Interviewer: The target is an AsnC family transcriptional regulator from Rhodobacterales: MRCVFVNIRCKPGTSYKVAEDIALREFHSELYSTSGPFDLLLKLYISDKDDVGKFINENLLQIPNIERTETTLTFKAF

The starting design is an antibody Fv: VH: EVQLQQSGAELVRPGALVKLSCKASGFTITDYSMHWVKQRPEQGLEWIGWIYASSGRTIYDPRFRGKASITADTSSNTAYLQLSSLTSEDAAVYYCATLRLSYDNPKSYWGQGTTLTVSA VL: DIQMTQSPSSLFASLGGKVTITCKASQDVYSYLAWFQHKPGKGPRLLIHYAEVLAPGIPSRFSGSGSGRDYSFSISNLEPEDIATYYCLQAVKLRTFGGGTKLEIK

Computed backbone of the complex, before any changes:
């Protein structure tokens, strides 16, 4: 299993609605609203056997009001 | 201790409406989604839908739109399933659940089930 | 909608034996797949989540594997308490149960 972080930029005024849409799918480990250039930070786990980009495209980017995402793959937790 | 306590068995007539309840203790329903599941003996488990109690937002399986209505009362920490225009196909056991199937912190709590009988 | 095809629909097995149940999804579910045990009069019990991870308190004789669209669940060293109906559940897009597998032990 690989831990993945996704920064999410939402259409103005929609970030809490997007957060609900993500939370309800319940594939996430953690989800936070954030300051800065993005509105939400998503933590999830994806199997090494699965395509991260395909997962994001098919299951996250299909949620209304997401403008863009930036995905950070992790290698090691300390 | 987490517990989901469902209302008792119901015997109703075709065409009627029924409202089933699911009271949570040991957690606050606004922190979770509350799911409803239908179980007929020969048909297995069918997911009906869920409610996010903090906002009241619901999502349903398309097969249950127009049949099921899920609500929550946060002051009583209770979720509800309303079934309308009852037919024999609605006779089943109905479970409420809080489900979180995340990799690192799974939660699966289920009520005891409520039997619904629809008599002609 | 994601359809889940579970097989077989029923099984007979011997105590101490092993059984395997499969679920095939109509599209990728990315290991967001769980296995439940259901006995009459009780709510379902979570056995496996994330395709292969044992739920807390579940014995290691239960196991899961698979990826993409194809998932397997096995019970080894069968015990009388394992008489139940077993279901897969996909959790990537809404929720969909498989059709179930009724396990009988002779």
């Amino acid at each position: 299993m690989r831990c993945v972080f996704v920064n999410i930029r939402c259409k103005p005024g929609t970030s809490y609605k997007v957060a609900e849409d993500i939370a309800l799918r319940e594939f996430h480990s953690e989800l936070y609203s954030t300051s800065g250039p993005f509105d939400l930070l998503l933590k999830l786990y994806i199997s090494d056997k699965d395509d991260v980009g395909k997962f994001i495209n098919e299951n996250l980017l299909q949620i209304p009001n997401i403008e863009r995402t930036e995905t950070t793959l992790t290698f090691k937790a300390f | 201790e987490v517990q989901l306590q469902q209302s008792g068995a119901e015997l109703v007539r075709p065409g009627a409406l029924v409202k089933l309840s699911c009271k949570a203790s040991g957690f606050t329903i606004t922190d979770y989604s509350m799911h409803w599941v239908k179980q007929r003996p020969e048909q297995g488990l069918e997911w009906i839908g869920w409610i996010y109690a903090s906002s009241g937002r619901t999502i349903y399986d398309p097969r249950f739109r127009g049949k099921a209505s899920i609500t929550a009362d946060t002051s009583s920490n209770t979720a509800y399933l309303q079934l309308s225009s009852l037919t024999s196909e609605d006779a089943a056991v109905y479970y409420c659940a809080t489900l979180r199937l995340s990799y690192d912190n799974p939660k699966s709590y289920w009520g005891q089930g409520t039997t619904l009988t629809v008599s002609a | 909608d994601i359809q889940m095809t579970q097989s077989p629909s029923s099984l007979f097995a011997s105590l101490g034996g092993k059984v395997t149940i499969t679920c095939k999804a109509s599209q990728d579910v990315y290991s967001y797949l769980a296995w439940f045990q259901h006995k009459p009069g009780k709510g379902p019990r979570l056995l496996i989540h994330y395709a292969e991870v044992l739920a807390p308190g579940i014995p290691s004789r239960f196991s899961g594997s698979g990826s993409g669209r194809d998932y397997s669940f096995s019970i080894s060293n069968l015990e009388p308490e394992d008489i139940a109906t077993y279901y897969c559940l996909q959790a990537v897009k809404l929720r969909t149960f498989g059709g179930g597998t009724k396990l009988e032990i002779k």

How does it sit?

Designer: With each chain numbered sequentially, VH W50, Y52 and R57 gather around target L24, while VH S33, VH H35 and VL R95 meet target E26. VH Y103 lies against target M1 and Y45, and VL Y30 and Y32 cover target F55. All structures and binding effects here are computed predictions, not experimental measurements.

Interviewer: VH S33 hydrogen-bonds to target E26. How would you characterise the impact of S33L on the bound state?

Designer: It is predicted to be stabilised, so S33L is carried forward. Leucine packs against target L24 and E26, and its backbone hydrogen-bonds to E26. Covering the greasy L24 probably outweighs losing the hydroxyl.

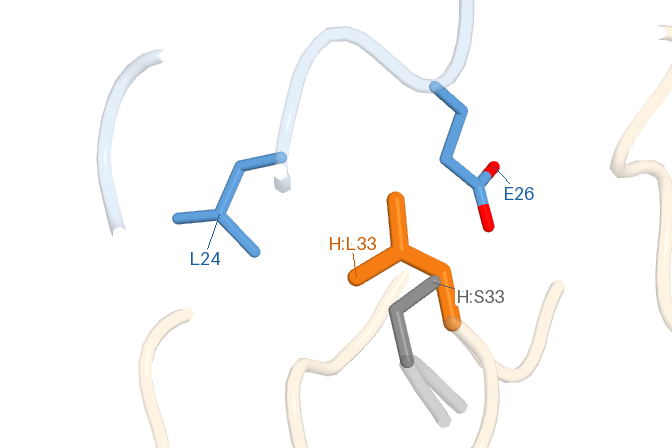
VH S33L beside target L24 and E26, with the old side chain gray, the new one orange and target residues blue. The close-ups each come from a single predicted structure, whose polar contacts are dashed; the discussion ignores those that don't recur across predictions.

Interviewer: VH Y52 rests on target E20 and L24. True or false: Y52P binds about as well as the best design so far?

Designer: False; it is predicted to bind worse. Proline reaches only L24, and VH L33 and R57 both lose that residue. The rigid ring may distort the loop and its neighbours.

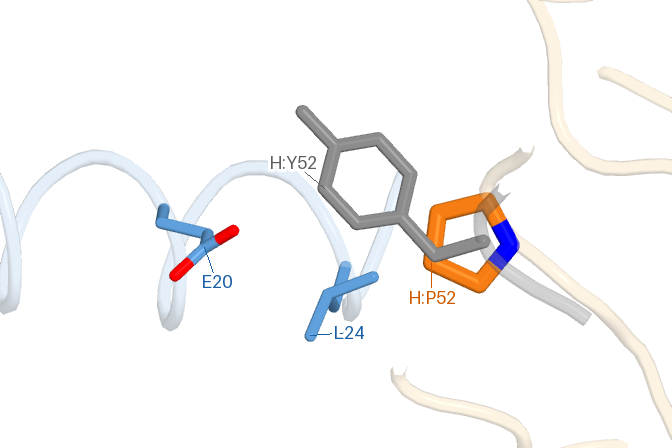
VH Y52P with target E20 and L24.

Interviewer: The next trial pairs VH Y52R, at that same position, with VH L101D, where leucine grazes target E26. Is that an upgrade?

Designer: No, a predicted downgrade. Arginine keeps both contacts and forms a salt bridge with target E20, while aspartate still only grazes E26. Losing the aromatic ring or putting an acid near an acid could be responsible.

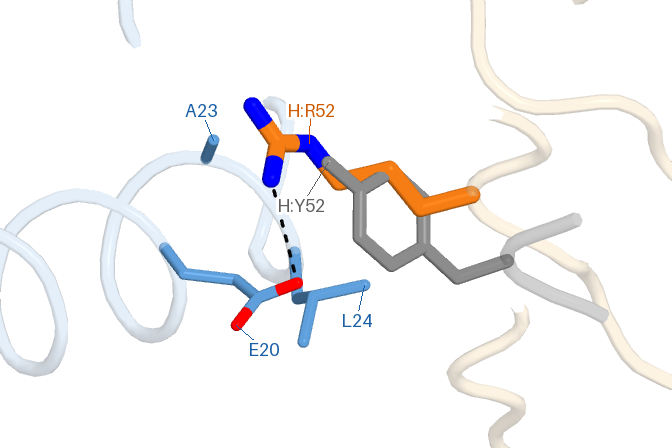
VH Y52R with target E20, A23 and L24.

Interviewer: VL A91 is barely in contact with target R25. Describe how A91Y binds compared with the best design so far.

Designer: About equally, in the model, so it is not kept. Tyrosine makes no more contact than alanine, and gains and losses elsewhere may cancel.

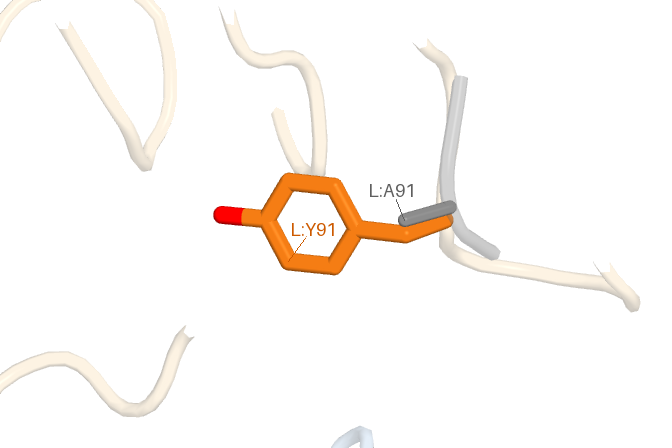
VL A91Y, with no target residue close enough to draw.

Interviewer: Consider VH Y32W, where tyrosine brushes target E26. Does it raise, lower or preserve binding?

Designer: It preserves predicted binding. Tryptophan finds no steady contact, suggesting a peripheral position. We keep tyrosine.

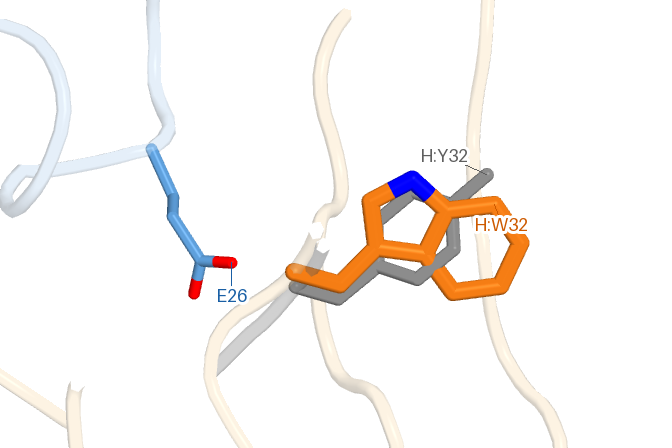
VH Y32W near target E26.

Interviewer: VH L33 sits against target L24 and E26. What does L33F do to the bound state?

Designer: The prediction is that it destabilises it. Phenylalanine also reaches target A23, but the backbone bond to E26 goes and VH Y52 loses target L24. The ring probably crowds a space that suits leucine.

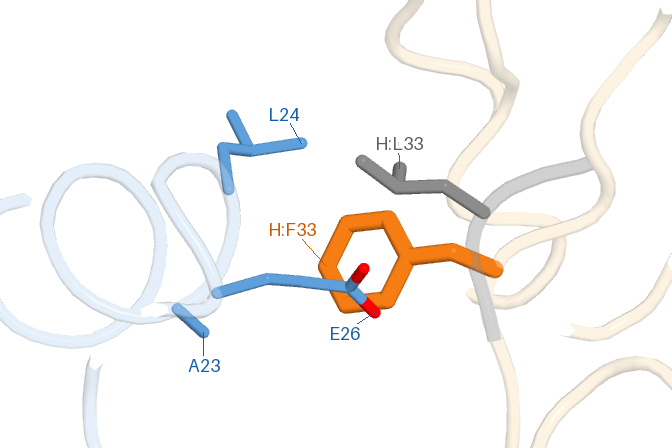
VH L33F with target A23, L24 and E26.

Interviewer: Now VH L33Y comes with VH Y103F and VL Y30S. VH Y103 touches target M1 and Y45; VL Y30 covers target D50, K54 and F55 and hydrogen-bonds to E58. My claim is that binding stays about equal.

Designer: False; predicted binding is far worse. VH F103 keeps its contacts, but VL S30 retains only target F55. VH Y33 bonds to the backbone of target A23 and L24, while VH Y52 loses its packing. Crowding and lost coverage are both plausible, though neither is isolated.

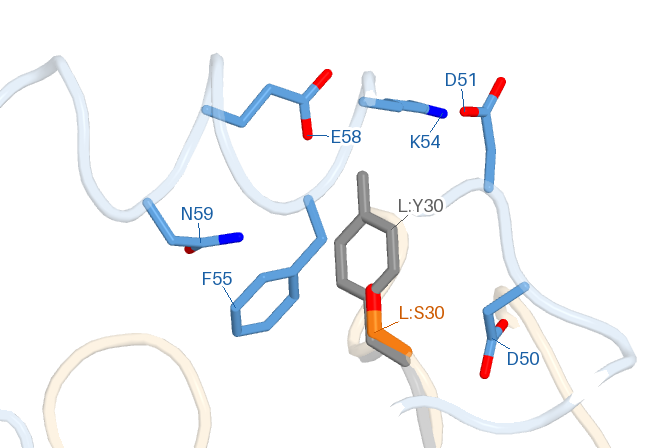
VL Y30S with target D50, D51, K54, F55, E58 and N59.

Interviewer: VH S55 skims target E20, and VH S102 skims target E26 and H28. Is S55R with S102F an upgrade?

Designer: No, the model makes it a downgrade. Arginine gains a salt bridge with target E20, but phenylalanine adds no real contact, and VH Y103 leaves target M1 and Y45. The bulkier neighbour may dislodge it.

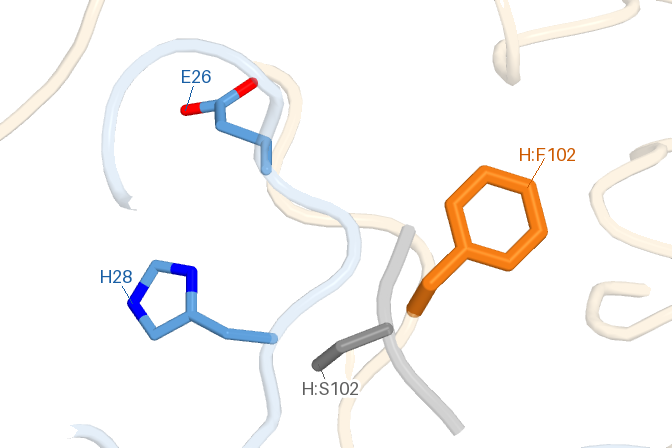
VH S102F near target E26 and H28.

Interviewer: Take VH S102A, VL Y30F and VL E52D together. The serine and tyrosine sit as before, and the glutamate hardly reaches target M1. How does this variant compare?

Designer: It is predicted to bind more tightly and becomes the best design so far. VH A102 packs against target F27. VL F30 gives up the bond to target E58 but still covers D50, K54 and F55, and VL D52 brushes target K49. The added nonpolar contact may help, but no substitution can take sole credit.

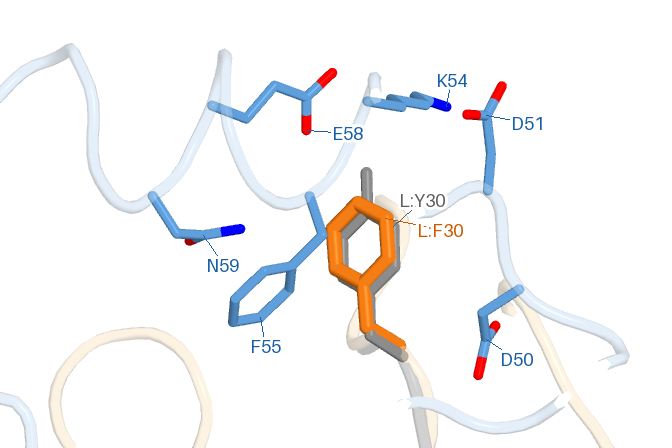
VL Y30F with target D50, D51, K54, F55, E58 and N59.

Interviewer: VL Y32 lies against target F27 and F55 and bonds to the F27 backbone. Does Y32H raise, lower or preserve binding?

Designer: Preserves it, by prediction, and tyrosine stays. Histidine holds only target F55, so the contacts don't explain the tolerance.

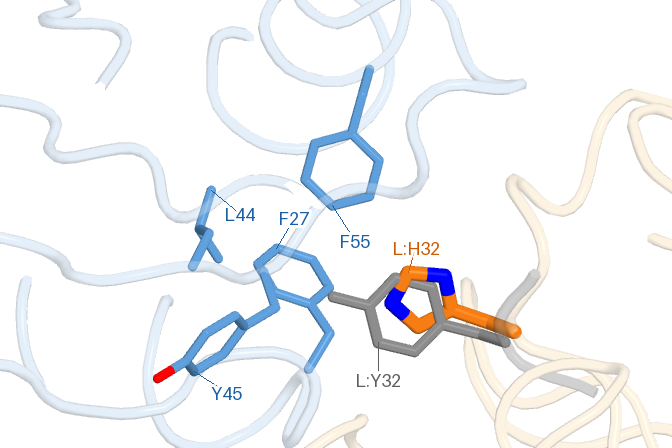
VL Y32H with target F27, L44, Y45 and F55.

Interviewer: VH Y103 covers target M1 and Y45, and VL D28 forms a salt bridge with target K54. How do Y103R and D28S together affect the bound state?

Designer: The modelled complex is destabilised. Arginine still touches both residues, but serine loses the bridge and only grazes target D50. The missing charge pair or the missing ring could explain it.

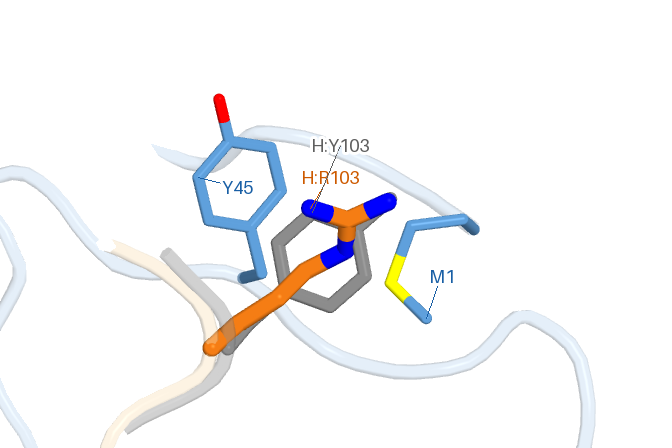
VH Y103R with target M1 and Y45.

Interviewer: VL A91 grazes target R25, and VL R95 forms a salt bridge with target E26. True or false: A91S with R95Y leaves binding about equal?

Designer: False; it is predicted to bind better, and both are carried forward. Neither new side chain makes much contact, and the bridge is gone. However, VL V92 now packs against target F27 and bonds through its backbone to target R25, so the pair may let the loop settle more favourably.

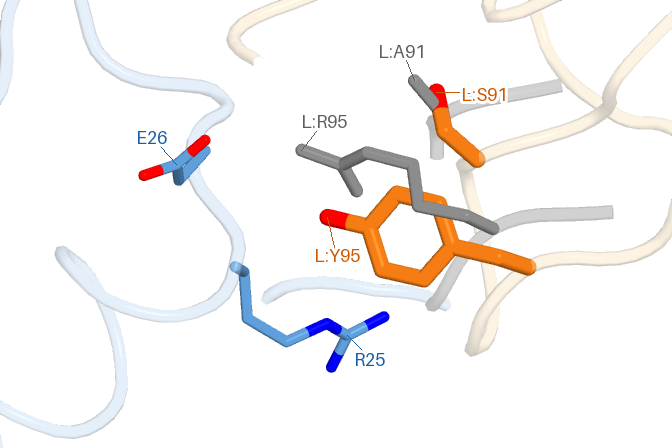
VL R95Y and A91S with target R25 and E26.

Interviewer: VL A55 has no steady contact with the target. Is A55E an upgrade?

Designer: No, more of a predicted sidegrade, and it is dropped. Glutamate finds no partner either, probably being too far away.

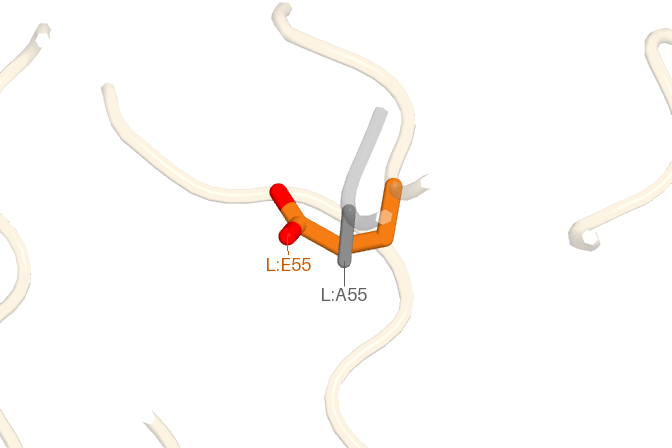
VL A55E, with no target residue close enough to draw.

Interviewer: VH R100 hydrogen-bonds to the backbone of target H28. Describe how R100G binds.

Designer: Far more weakly than the best design so far, the prediction says. Glycine loses that bond, and VH D104 loses its hold on target S29. Arginine probably anchors a loop that glycine leaves too flexible.

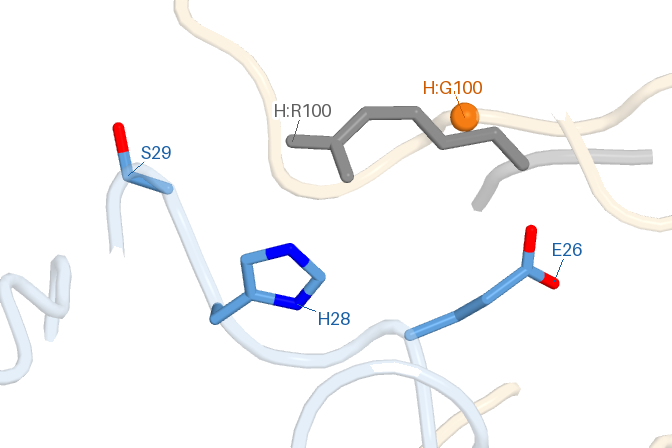
VH R100G with target E26, H28 and S29.

Interviewer: Consider VL S31Y, where serine hydrogen-bonds to target D50. Which way does binding go?

Designer: Predicted binding is lowered. Tyrosine lies against target M1 and S47 instead, and VL Y50 loses its packing against S47. The ring seems to sacrifice a polar bond while competing with a neighbour.

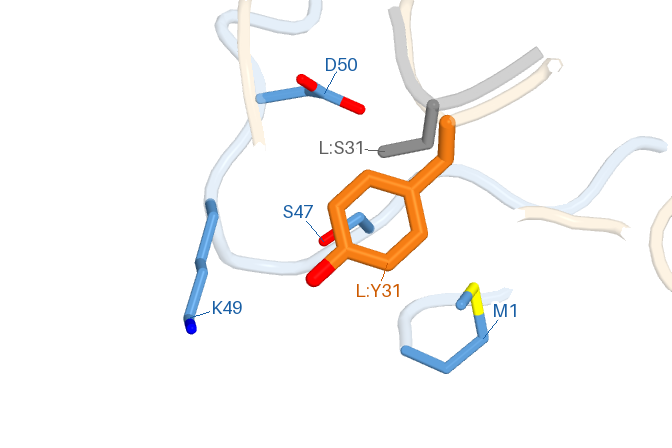
VL S31Y with target M1, S47, K49 and D50.

Interviewer: What is the impact on the bound state of VH Y52R alone, replacing the ring on target E20 and L24?

Designer: It is strongly destabilised in the prediction. Arginine touches both but forms no salt bridge this time, and VL V92 loses target R25 and F27. With proline and arginine both faring worse, this spot appears to prefer a flat aromatic face.

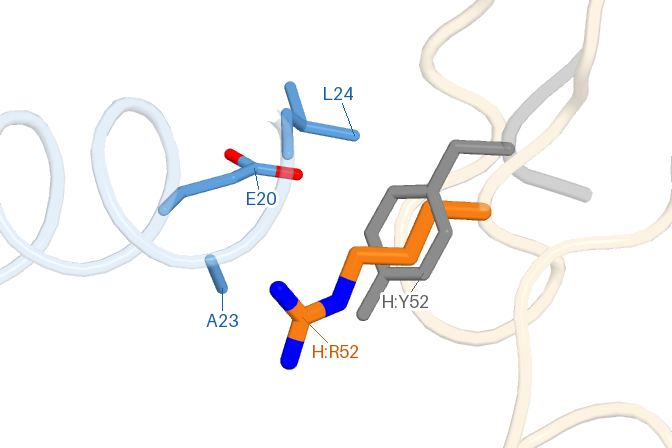
VH Y52R with target E20, A23 and L24.

Interviewer: VL S91 brushes target F27, while VL V92 packs against it and bonds to target R25. I claim S91D with V92T binds about equally. True or false?

Designer: False; it is expected to bind worse. Aspartate has no steady contact. Threonine keeps the backbone bond and gains one to target N59, but loses F27. Added polarity probably suits that aromatic patch poorly.

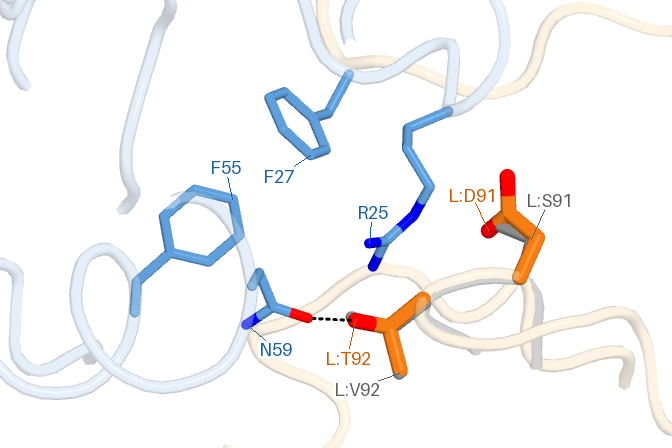
VL V92T and S91D with target R25, F27, F55 and N59.

Interviewer: Which design is best overall?

Designer: The one carrying VH S33L and S102A with VL Y30F, E52D, A91S and R95Y. It is predicted to bind far better than the start, with a confidently modelled interface.

Its sequence is: VH: EVQLQQSGAELVRPGALVKLSCKASGFTITDYLMHWVKQRPEQGLEWIGWIYASSGRTIYDPRFRGKASITADTSSNTAYLQLSSLTSEDAAVYYCATLRLAYDNPKSYWGQGTTLTVSA VL: DIQMTQSPSSLFASLGGKVTITCKASQDVFSYLAWFQHKPGKGPRLLIHYADVLAPGIPSRFSGSGSGRDYSFSISNLEPEDIATYYCLQSVKLYTFGGGTKLEIK

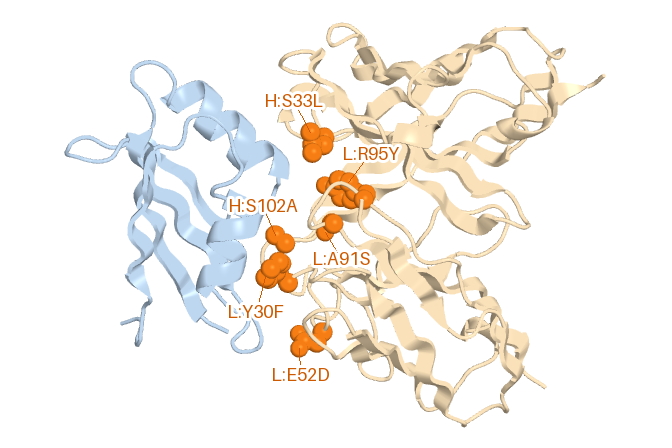
The final complex, with the target pale blue, the binder pale orange and side chains that differ from the start as orange spheres.

Interviewer: What does this target want from a binder?

Designer: The predictions favour nonpolar cover with a few polar anchors. Around target L24, that means leucine at VH 33 and tyrosine at VH 52, beside VH W50. Target F27 and F55 appear to suit VL V92 and rings at VL 30 and 32, while VH Y103 covers target M1 and Y45. The anchors to keep are VH R100 to the target H28 backbone, VL S31 to target D50 and, less certainly, VL D28 to target K54.

The predictions argue against rings at VH 33 or VL 31, proline or arginine at VH 52, glycine at VH 100, and making VL 91 and 92 more polar together. They also caution against chasing salt bridges at the expense of packing: variants that gain one to target E20 through a new arginine fare worse, while one that gives up a bridge to target E26 fares better.